Q: What is the starting design, and how does it sit on its target?

A: It is a 75-residue minibinder against a DUF1320 domain-containing protein from Pseudomonadaceae.

Target: MSYANFEDYRNEFGDDDRPSDDAETRVVRAIERASRLADTYIRSNGITVPLTDPVAIGDVRGPVLDIARYNAWPDTDTENLRKRYEDAIAFFEGIAAGKIHLISNGQVTTGSKLTNIRLFRA

Starting binder: MSDDDLFDRAVELQIEIDKMGVDEDKEAWRYALHVISRELGAAEDGEIDEDDLRDDIEALIEELERAIREARRAA

Structure prediction before any mutation:
Amino acid sequence: MSYANFEDYRNEFGDDDRPSDDAETRVVRAIERASRLADTYIRSNGITVPLTDPVAIGDVRGPVLDIARYNAWPDTDTENLRKRYEDAIAFFEGIAAGKIHLISNGQVTTGSKLTNIRLFRA
Amino acid sequence: MSDDDLFDRAVELQIEIDKMGVDEDKEAWRYALHVISRELGAAEDGEIDEDDLRDDIEALIEELERAIREARRAA
């Protein structure tokens, strides 16, 4: 299950400055791994994976793409790419710890509380 | 078991130690996960030896398991 596709990657990072027949395959694989990584963090807080709600998927798409970009190529590390990766990992760590909530139609699906029913939170 | 399964195991251990509040080495853990993620792709393309990749993943798992045991003893 992947939370982004190749077009999402291209839209986020501009053109395909790595033209080759294998570029799409490598990127799609990196997105799959980043999505699997995200699922590990998400399910560690009791959330059912893979995500199916479009709002929740939209919330994780950016971080998944940042992880995929940093991991896809044997590039020289840049501070910008590394920082985006670190921020994306911190985002998923926040979900795993219950500090960041994925919201589905205004509901929190974590074990920490229920969104849209803040009245039920105790 | 596949290299992807081992990598998922390493991630689960990193999550566990992070939840325990051990943050001295978390930049190193994140970097190791990043390196292994690149190696997974490289091994699929035949660019590196799969045995070396597996060794790297297993070494990270052992390190994380040791760190978790140490954190439990200190608690």

Nothing here has been made or tested, so structures and binding effects alike are predictions. Two binder helices meet the target. On the first, Val11 and Ile15 rest against target Thr40 and Tyr41. On the second, His34, Ser37 and Arg38 lie around target Asn71. Acidic binder residues pair with target Arg26, Arg29, Arg33, Arg36 and Arg43. Each trial modifies the best design so far, called the reference.

Q: Is there any binding benefit from D8R/S37W/L40F?

A: None, it is a large predicted liability, with no reliable placement on the target. In the reference, binder Asp8 lies near target Arg36, Ser37 hydrogen-bonds to target Asn71, and Leu40 leans on target Arg33. Charge repulsion or crowding by the new rings could be responsible.

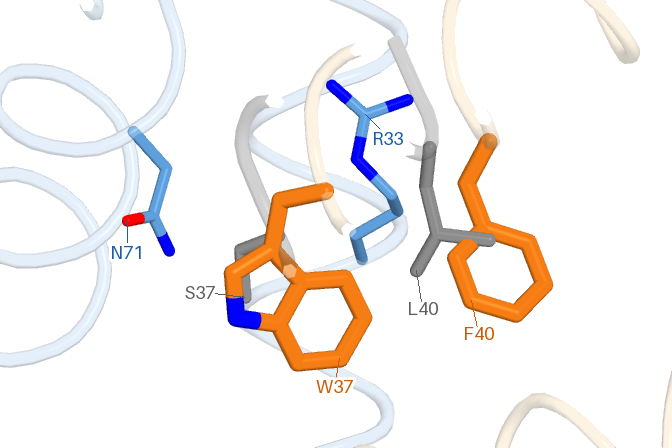
S37W and L40F near target Arg33 and Asn71, with old side chains gray, new ones orange and target residues blue. The close-ups each come from a single predicted structure, whose polar contacts are dashed; the text goes by what most predictions agree on, which may be fewer bonds.

Q: Is S37T/D45W worse at binding than the reference?

A: Yes, it is predicted to be worse. On the second helix, Thr37 loses serine's hydrogen bond to target Asn71. Trp45 trades a salt bridge with target Arg26 for broad contact reaching to Pro74. The binder shifts and its Glu12 leaves target Arg43, so the added surface may cost fit elsewhere.

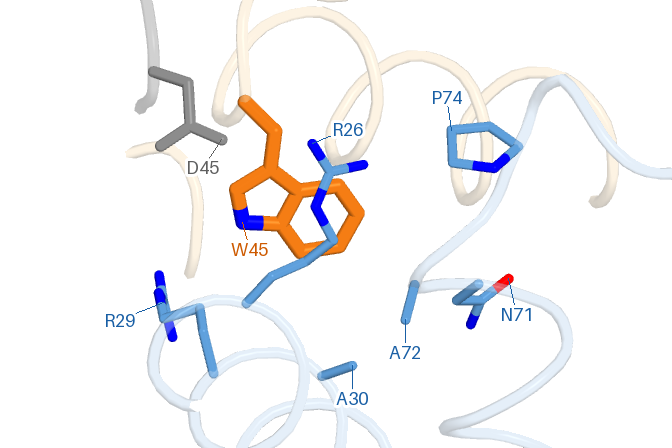
D45W with target Arg26, Arg29, Ala30, Asn71, Ala72 and Pro74.

Q: Could E47D give the binder a tighter hold?

A: No, the modelled hold stays similar. The shorter loop residue loses its salt bridge to target Arg26, while binder Asp5 gains one with target Arg36, perhaps compensating. Glu47 stays.

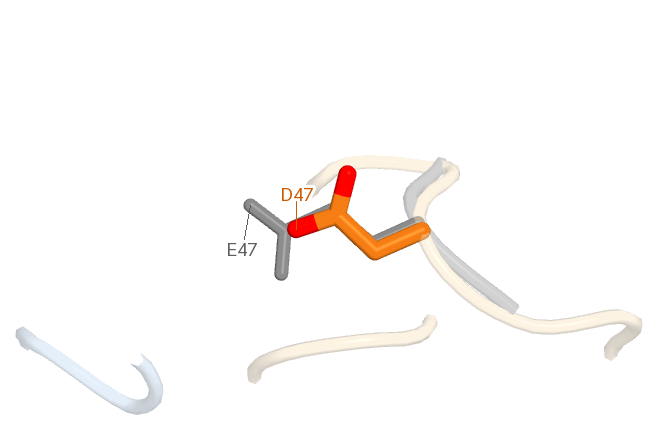
E47D, with the old binder laid onto the new pose and no target residue close enough to draw.

Q: Is E44Y a gain or a loss for binding?

A: A large predicted loss. Glu44, on the second helix, forms salt bridges with target Arg29 and Arg33. Tyrosine still touches Arg29 but has no charge to offer, and the binder shifts. This spot seems to need an acid.

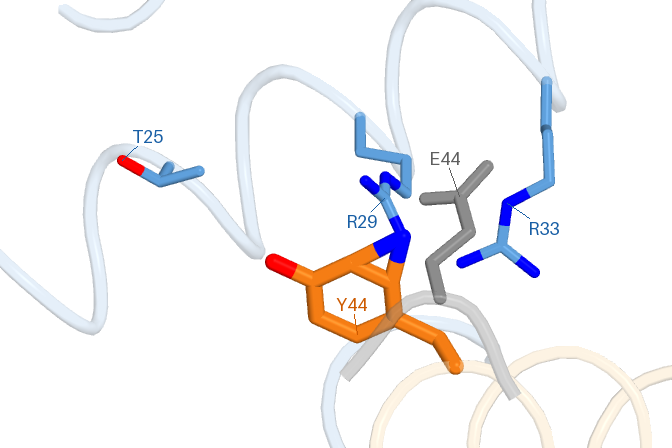
E44Y with target Thr25, Arg29 and Arg33.

Q: Does V11M/K19G bring any benefit?

A: No, it is predicted to be a major liability, and the binder finds no convincing position. Val11 normally nestles among target Leu37, Thr40 and Tyr41, while Lys19 hydrogen-bonds to the target backbone at Ser44 and Ala96. Methionine may be too long, and glycine removes lysine's reach and may loosen the first helix.

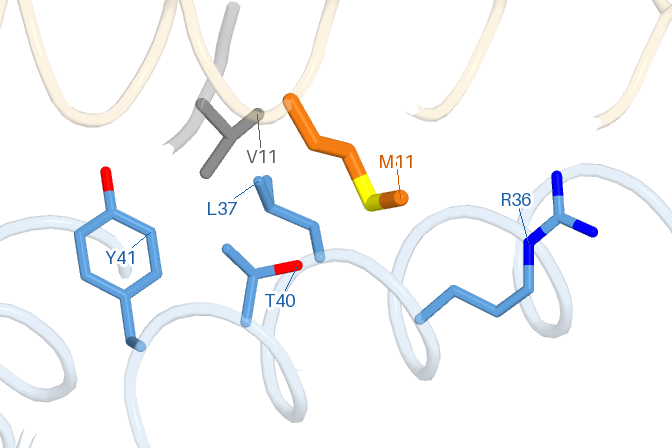
V11M with target Arg36, Leu37, Thr40 and Tyr41.

Q: Does D8Y/S37L bind worse than the reference?

A: Yes, far worse in the prediction. Tyr8, like the aspartate, only grazes target Arg36 and Thr40. Binder Leu37 cannot make serine's hydrogen bond to target Asn71, and the binder moves, separating its Glu12 from target Arg43. Extra bulk may be the cause.

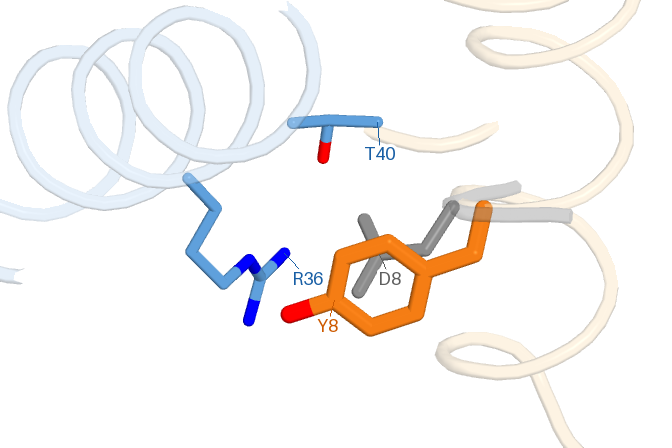
D8Y with target Arg36 and Thr40.

Q: Could D8T/E44D tighten the hold?

A: Yes, a tighter hold is predicted, and this becomes the reference. Thr8 lightly touches target Arg36, Thr40 and now Arg43. Asp44 keeps the salt bridge to target Arg33, though not the one to Arg29. Binder His34 and Arg38 gain contacts with target Tyr70, while binder Gln14 loses its hydrogen bonds. The second helix may sit better, but neither replacement can be credited alone.

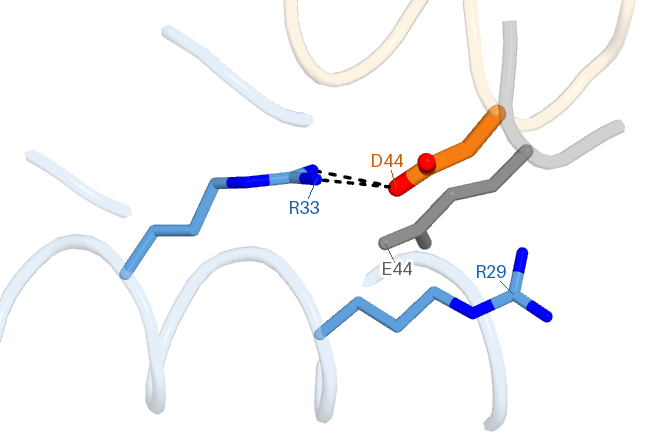
E44D with target Arg29 and Arg33.

Q: Is V11F/S37N a gain or a loss?

A: Seemingly a heavy loss, with no dependable complex predicted. Phenylalanine may overfill valine's place against target Leu37, Thr40 and Tyr41. Asparagine can hydrogen-bond, but may be too large for serine's spot beside target Asn71.

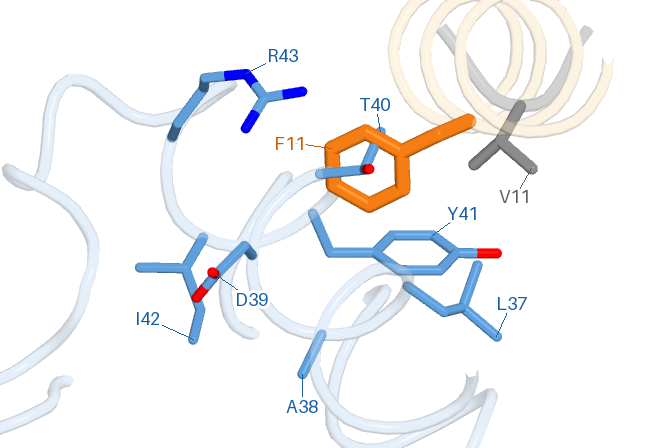
V11F laid onto the earlier design's pose, with target Leu37 through Arg43.

Q: Any binding benefit from S37G/E39D/D45E?

A: Yes, a predicted benefit, and all three carry forward. On the second helix, Gly37 gives up the hydrogen bond to target Asn71, and position 39 has no lasting contact either way. The longer Glu45 keeps the salt bridge to target Arg26 and also lies against it, despite nearing target Asp22. Every variant that enlarges position 37 fares worse, so space may matter more there than a hydrogen bond, though no trial isolates it.

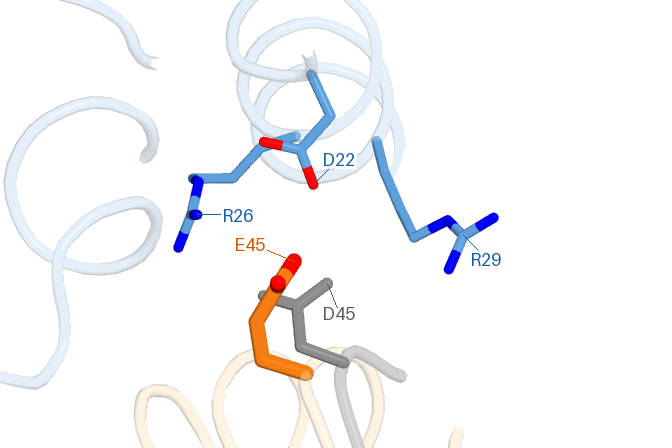
D45E with target Asp22, Arg26 and Arg29.

Q: Is R9K/V11T/L40S worse than the reference?

A: Yes, its computed binding is worse. Position 9 stays clear of the target. Thr11 keeps valine's neighbours but brings a hydroxyl into a largely nonpolar site. Binder Ser40 still touches target Arg33 and adds a backbone hydrogen bond, while binder Arg38 loses target Tyr70. Reduced hydrophobic packing is a plausible cause.

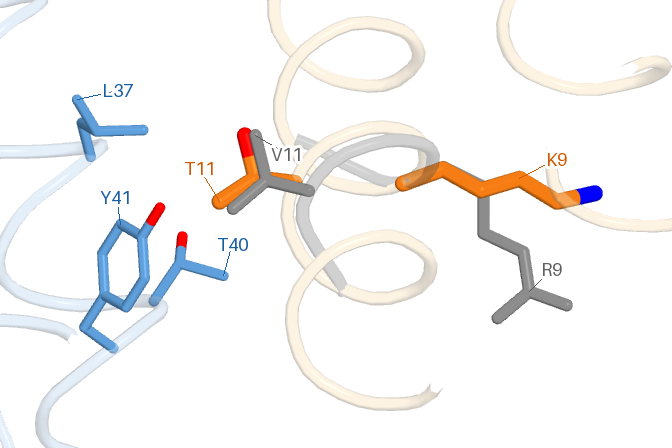
V11T and R9K, shown with target Leu37, Thr40 and Tyr41.

Q: Could D4R give a tighter hold?

A: No, the predicted hold is far looser, and the binder's position becomes uncertain. Asp4, early in the first helix, pairs with target Arg33. Reversing its charge removes that attraction and probably brings repulsion from this arginine-rich surface.

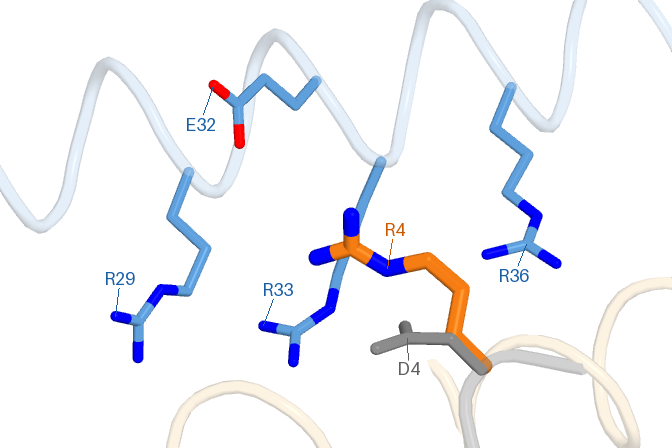
D4R laid onto the earlier design's pose, with target Arg29, Glu32, Arg33 and Arg36.

Q: Is H34Y a gain or a loss?

A: Seemingly neither, a predicted wash. Tyrosine preserves this second-helix position's packing with target Tyr70 and Tyr85 but loses the hydrogen bond to Tyr70. Binder Arg38 sheds hydrogen bonds too. Either ring appears adequate, and His34 stays.

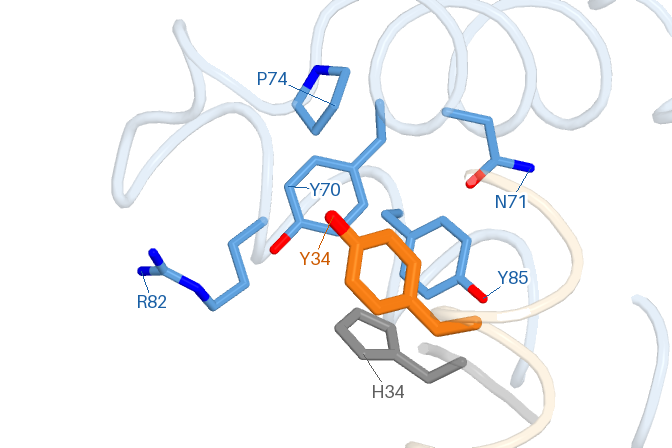
H34Y with target Tyr70, Asn71, Pro74, Arg82 and Tyr85.

Q: Is there a benefit from E45N?

A: No benefit and no harm are predicted. Asparagine loses the salt bridge to target Arg26 and only brushes it, but also removes a like charge near target Asp22. The effects may cancel, and Glu45 stays.

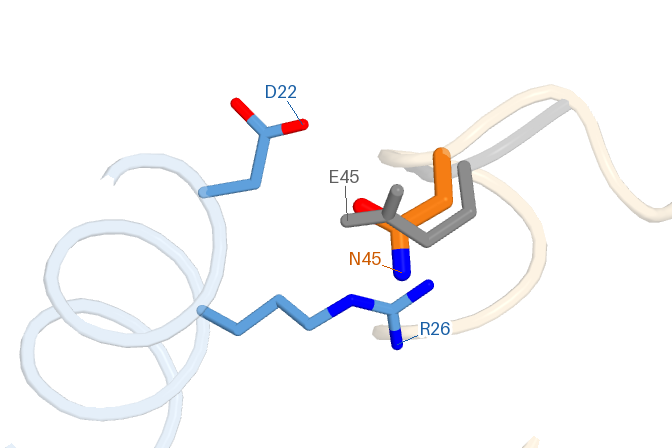
E45N with target Asp22 and Arg26.

Q: Is V11I/K19R worse at binding?

A: No, the predictions are comparable. Ile11 meets target Leu37, Thr40 and Tyr41 just as valine does. Arg19 keeps lysine's hydrogen bond to the target Ser44 backbone and adds bonds to its side chain and the Ala96 backbone. These conservative replacements seem tolerated, but the reference stands.

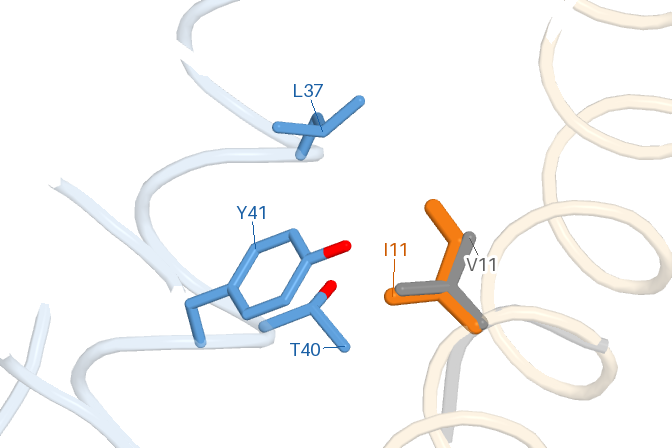
V11I with target Leu37, Thr40 and Tyr41.

Q: Could E12K/K19E/A42L strengthen the hold?

A: No, a far looser hold is predicted, with no trustworthy binding position. Lys12 puts a positive charge where glutamate pairs with target Arg43. Glu19 cannot donate lysine's hydrogen bond to the target Ser44 backbone. Binder Ala42 has no stable target contact to lose, so the charge reversals are the likelier culprits.

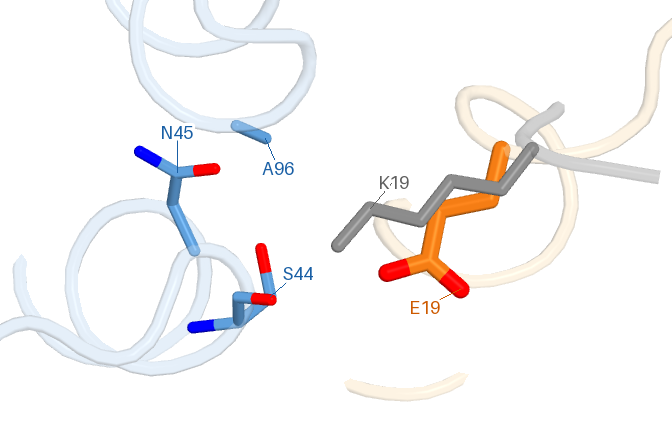
K19E laid onto the earlier design's pose, with target Ser44, Asn45 and Ala96.

Q: Does Q14F count as a gain or a loss?

A: A predicted gain, and it becomes the reference. Gln14, on the first helix, no longer has a consistent target partner, and phenylalanine only skims target Glu93. Binder Arg38 even loses hydrogen bonds to the target backbone. The contacts don't explain this improvement.

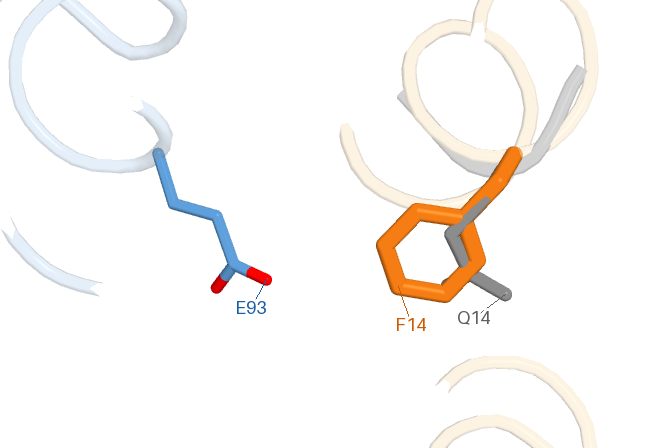
Q14F with target Glu93.

Q: Any binding benefit from R38S?

A: Neither benefit nor harm is expected. On the second helix, serine still touches target Asn71 and Pro74 but falls short of Tyr70. Arginine's length appears dispensable, though Arg38 is retained.

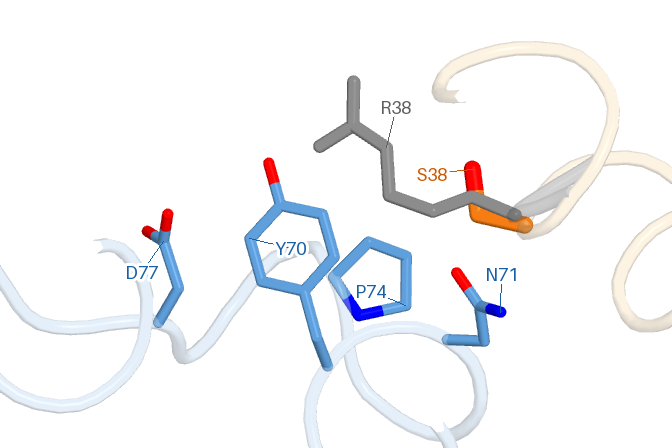
R38S with target Tyr70, Asn71, Pro74 and Asp77.

Q: Is I15Q worse than the reference?

A: Yes, it is predicted to be far worse. Ile15 lies against target Thr40, Tyr41 and Ser44. Glutamine adds a hydrogen bond to Thr40 but loses Ser44, and binder Val11 parts from target Tyr41. The hydrogen bond apparently cannot make up for a close nonpolar fit.

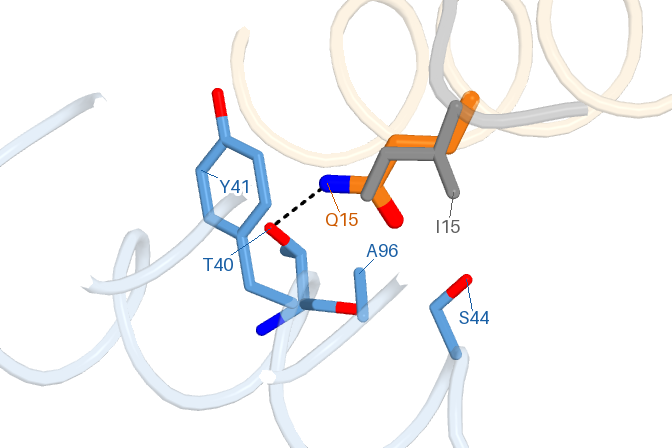
I15Q with target Thr40, Tyr41, Ser44 and Ala96.

Q: Could V11F/E47D tighten the hold?

A: No, the modelled hold is much looser. Phe11 touches target Leu37 and Tyr41 but loses Thr40, and binder Ile15 loses target Ser44. Asp47 gives up target Arg26 and approaches the like-charged target Asp75. E47D alone is about neutral on the starting design, so the bulky ring is the stronger suspect.

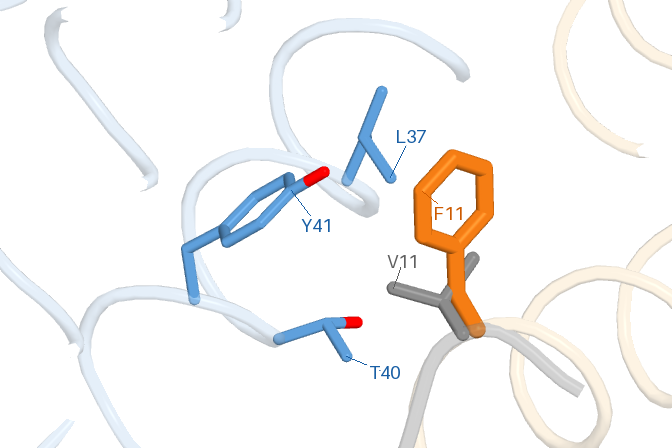
V11F with target Leu37, Thr40 and Tyr41.

Q: Which design is best overall?

A: The one carrying D8T/Q14F/S37G/E39D/E44D/D45E. It is predicted to bind far better than the start, with a confidently modelled interface.

Final binder: MSDDDLFTRAVELFIEIDKMGVDEDKEAWRYALHVIGRDLGAADEGEIDEDDLRDDIEALIEELERAIREARRAA

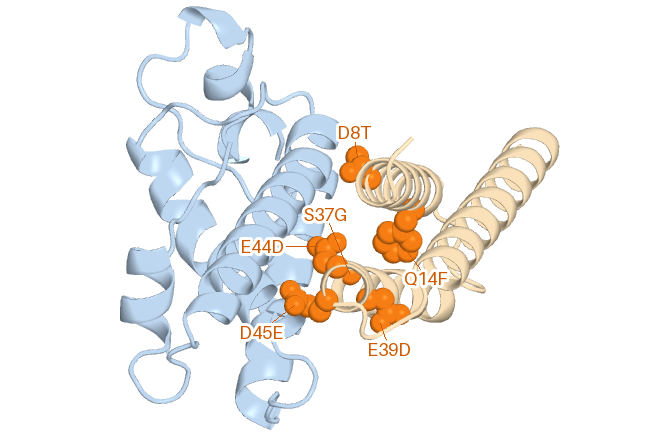
The whole final complex, with the target pale blue, the binder pale orange and side chains that differ from the start as orange spheres.

Q: What does this target want from a binder?

A: The predictions favor a compact nonpolar patch flanked by acids. Binder position 11 suits valine or isoleucine, and position 15 isoleucine, against target Thr40 and Tyr41. Binder Asp4 and Asp44 pair with target Arg33, and replacing either alone, with arginine and tyrosine respectively, is very costly. Binder Asp5, Glu12 and Glu47 pair with target Arg36, Arg43 and Arg26, and binder Thr8 hydrogen-bonds to Arg36.

The predictions also favor lysine or arginine at binder position 19 to reach the target backbone, a ring at 34 beside target Tyr85, phenylalanine at 14 and, tentatively, very little side chain at 37. Positions 38 and 45 tolerate smaller polar residues. They disfavor positive charge facing the target's arginines, glutamine at 15 and, judging from combined replacements, large side chains at 8, 11 and 37.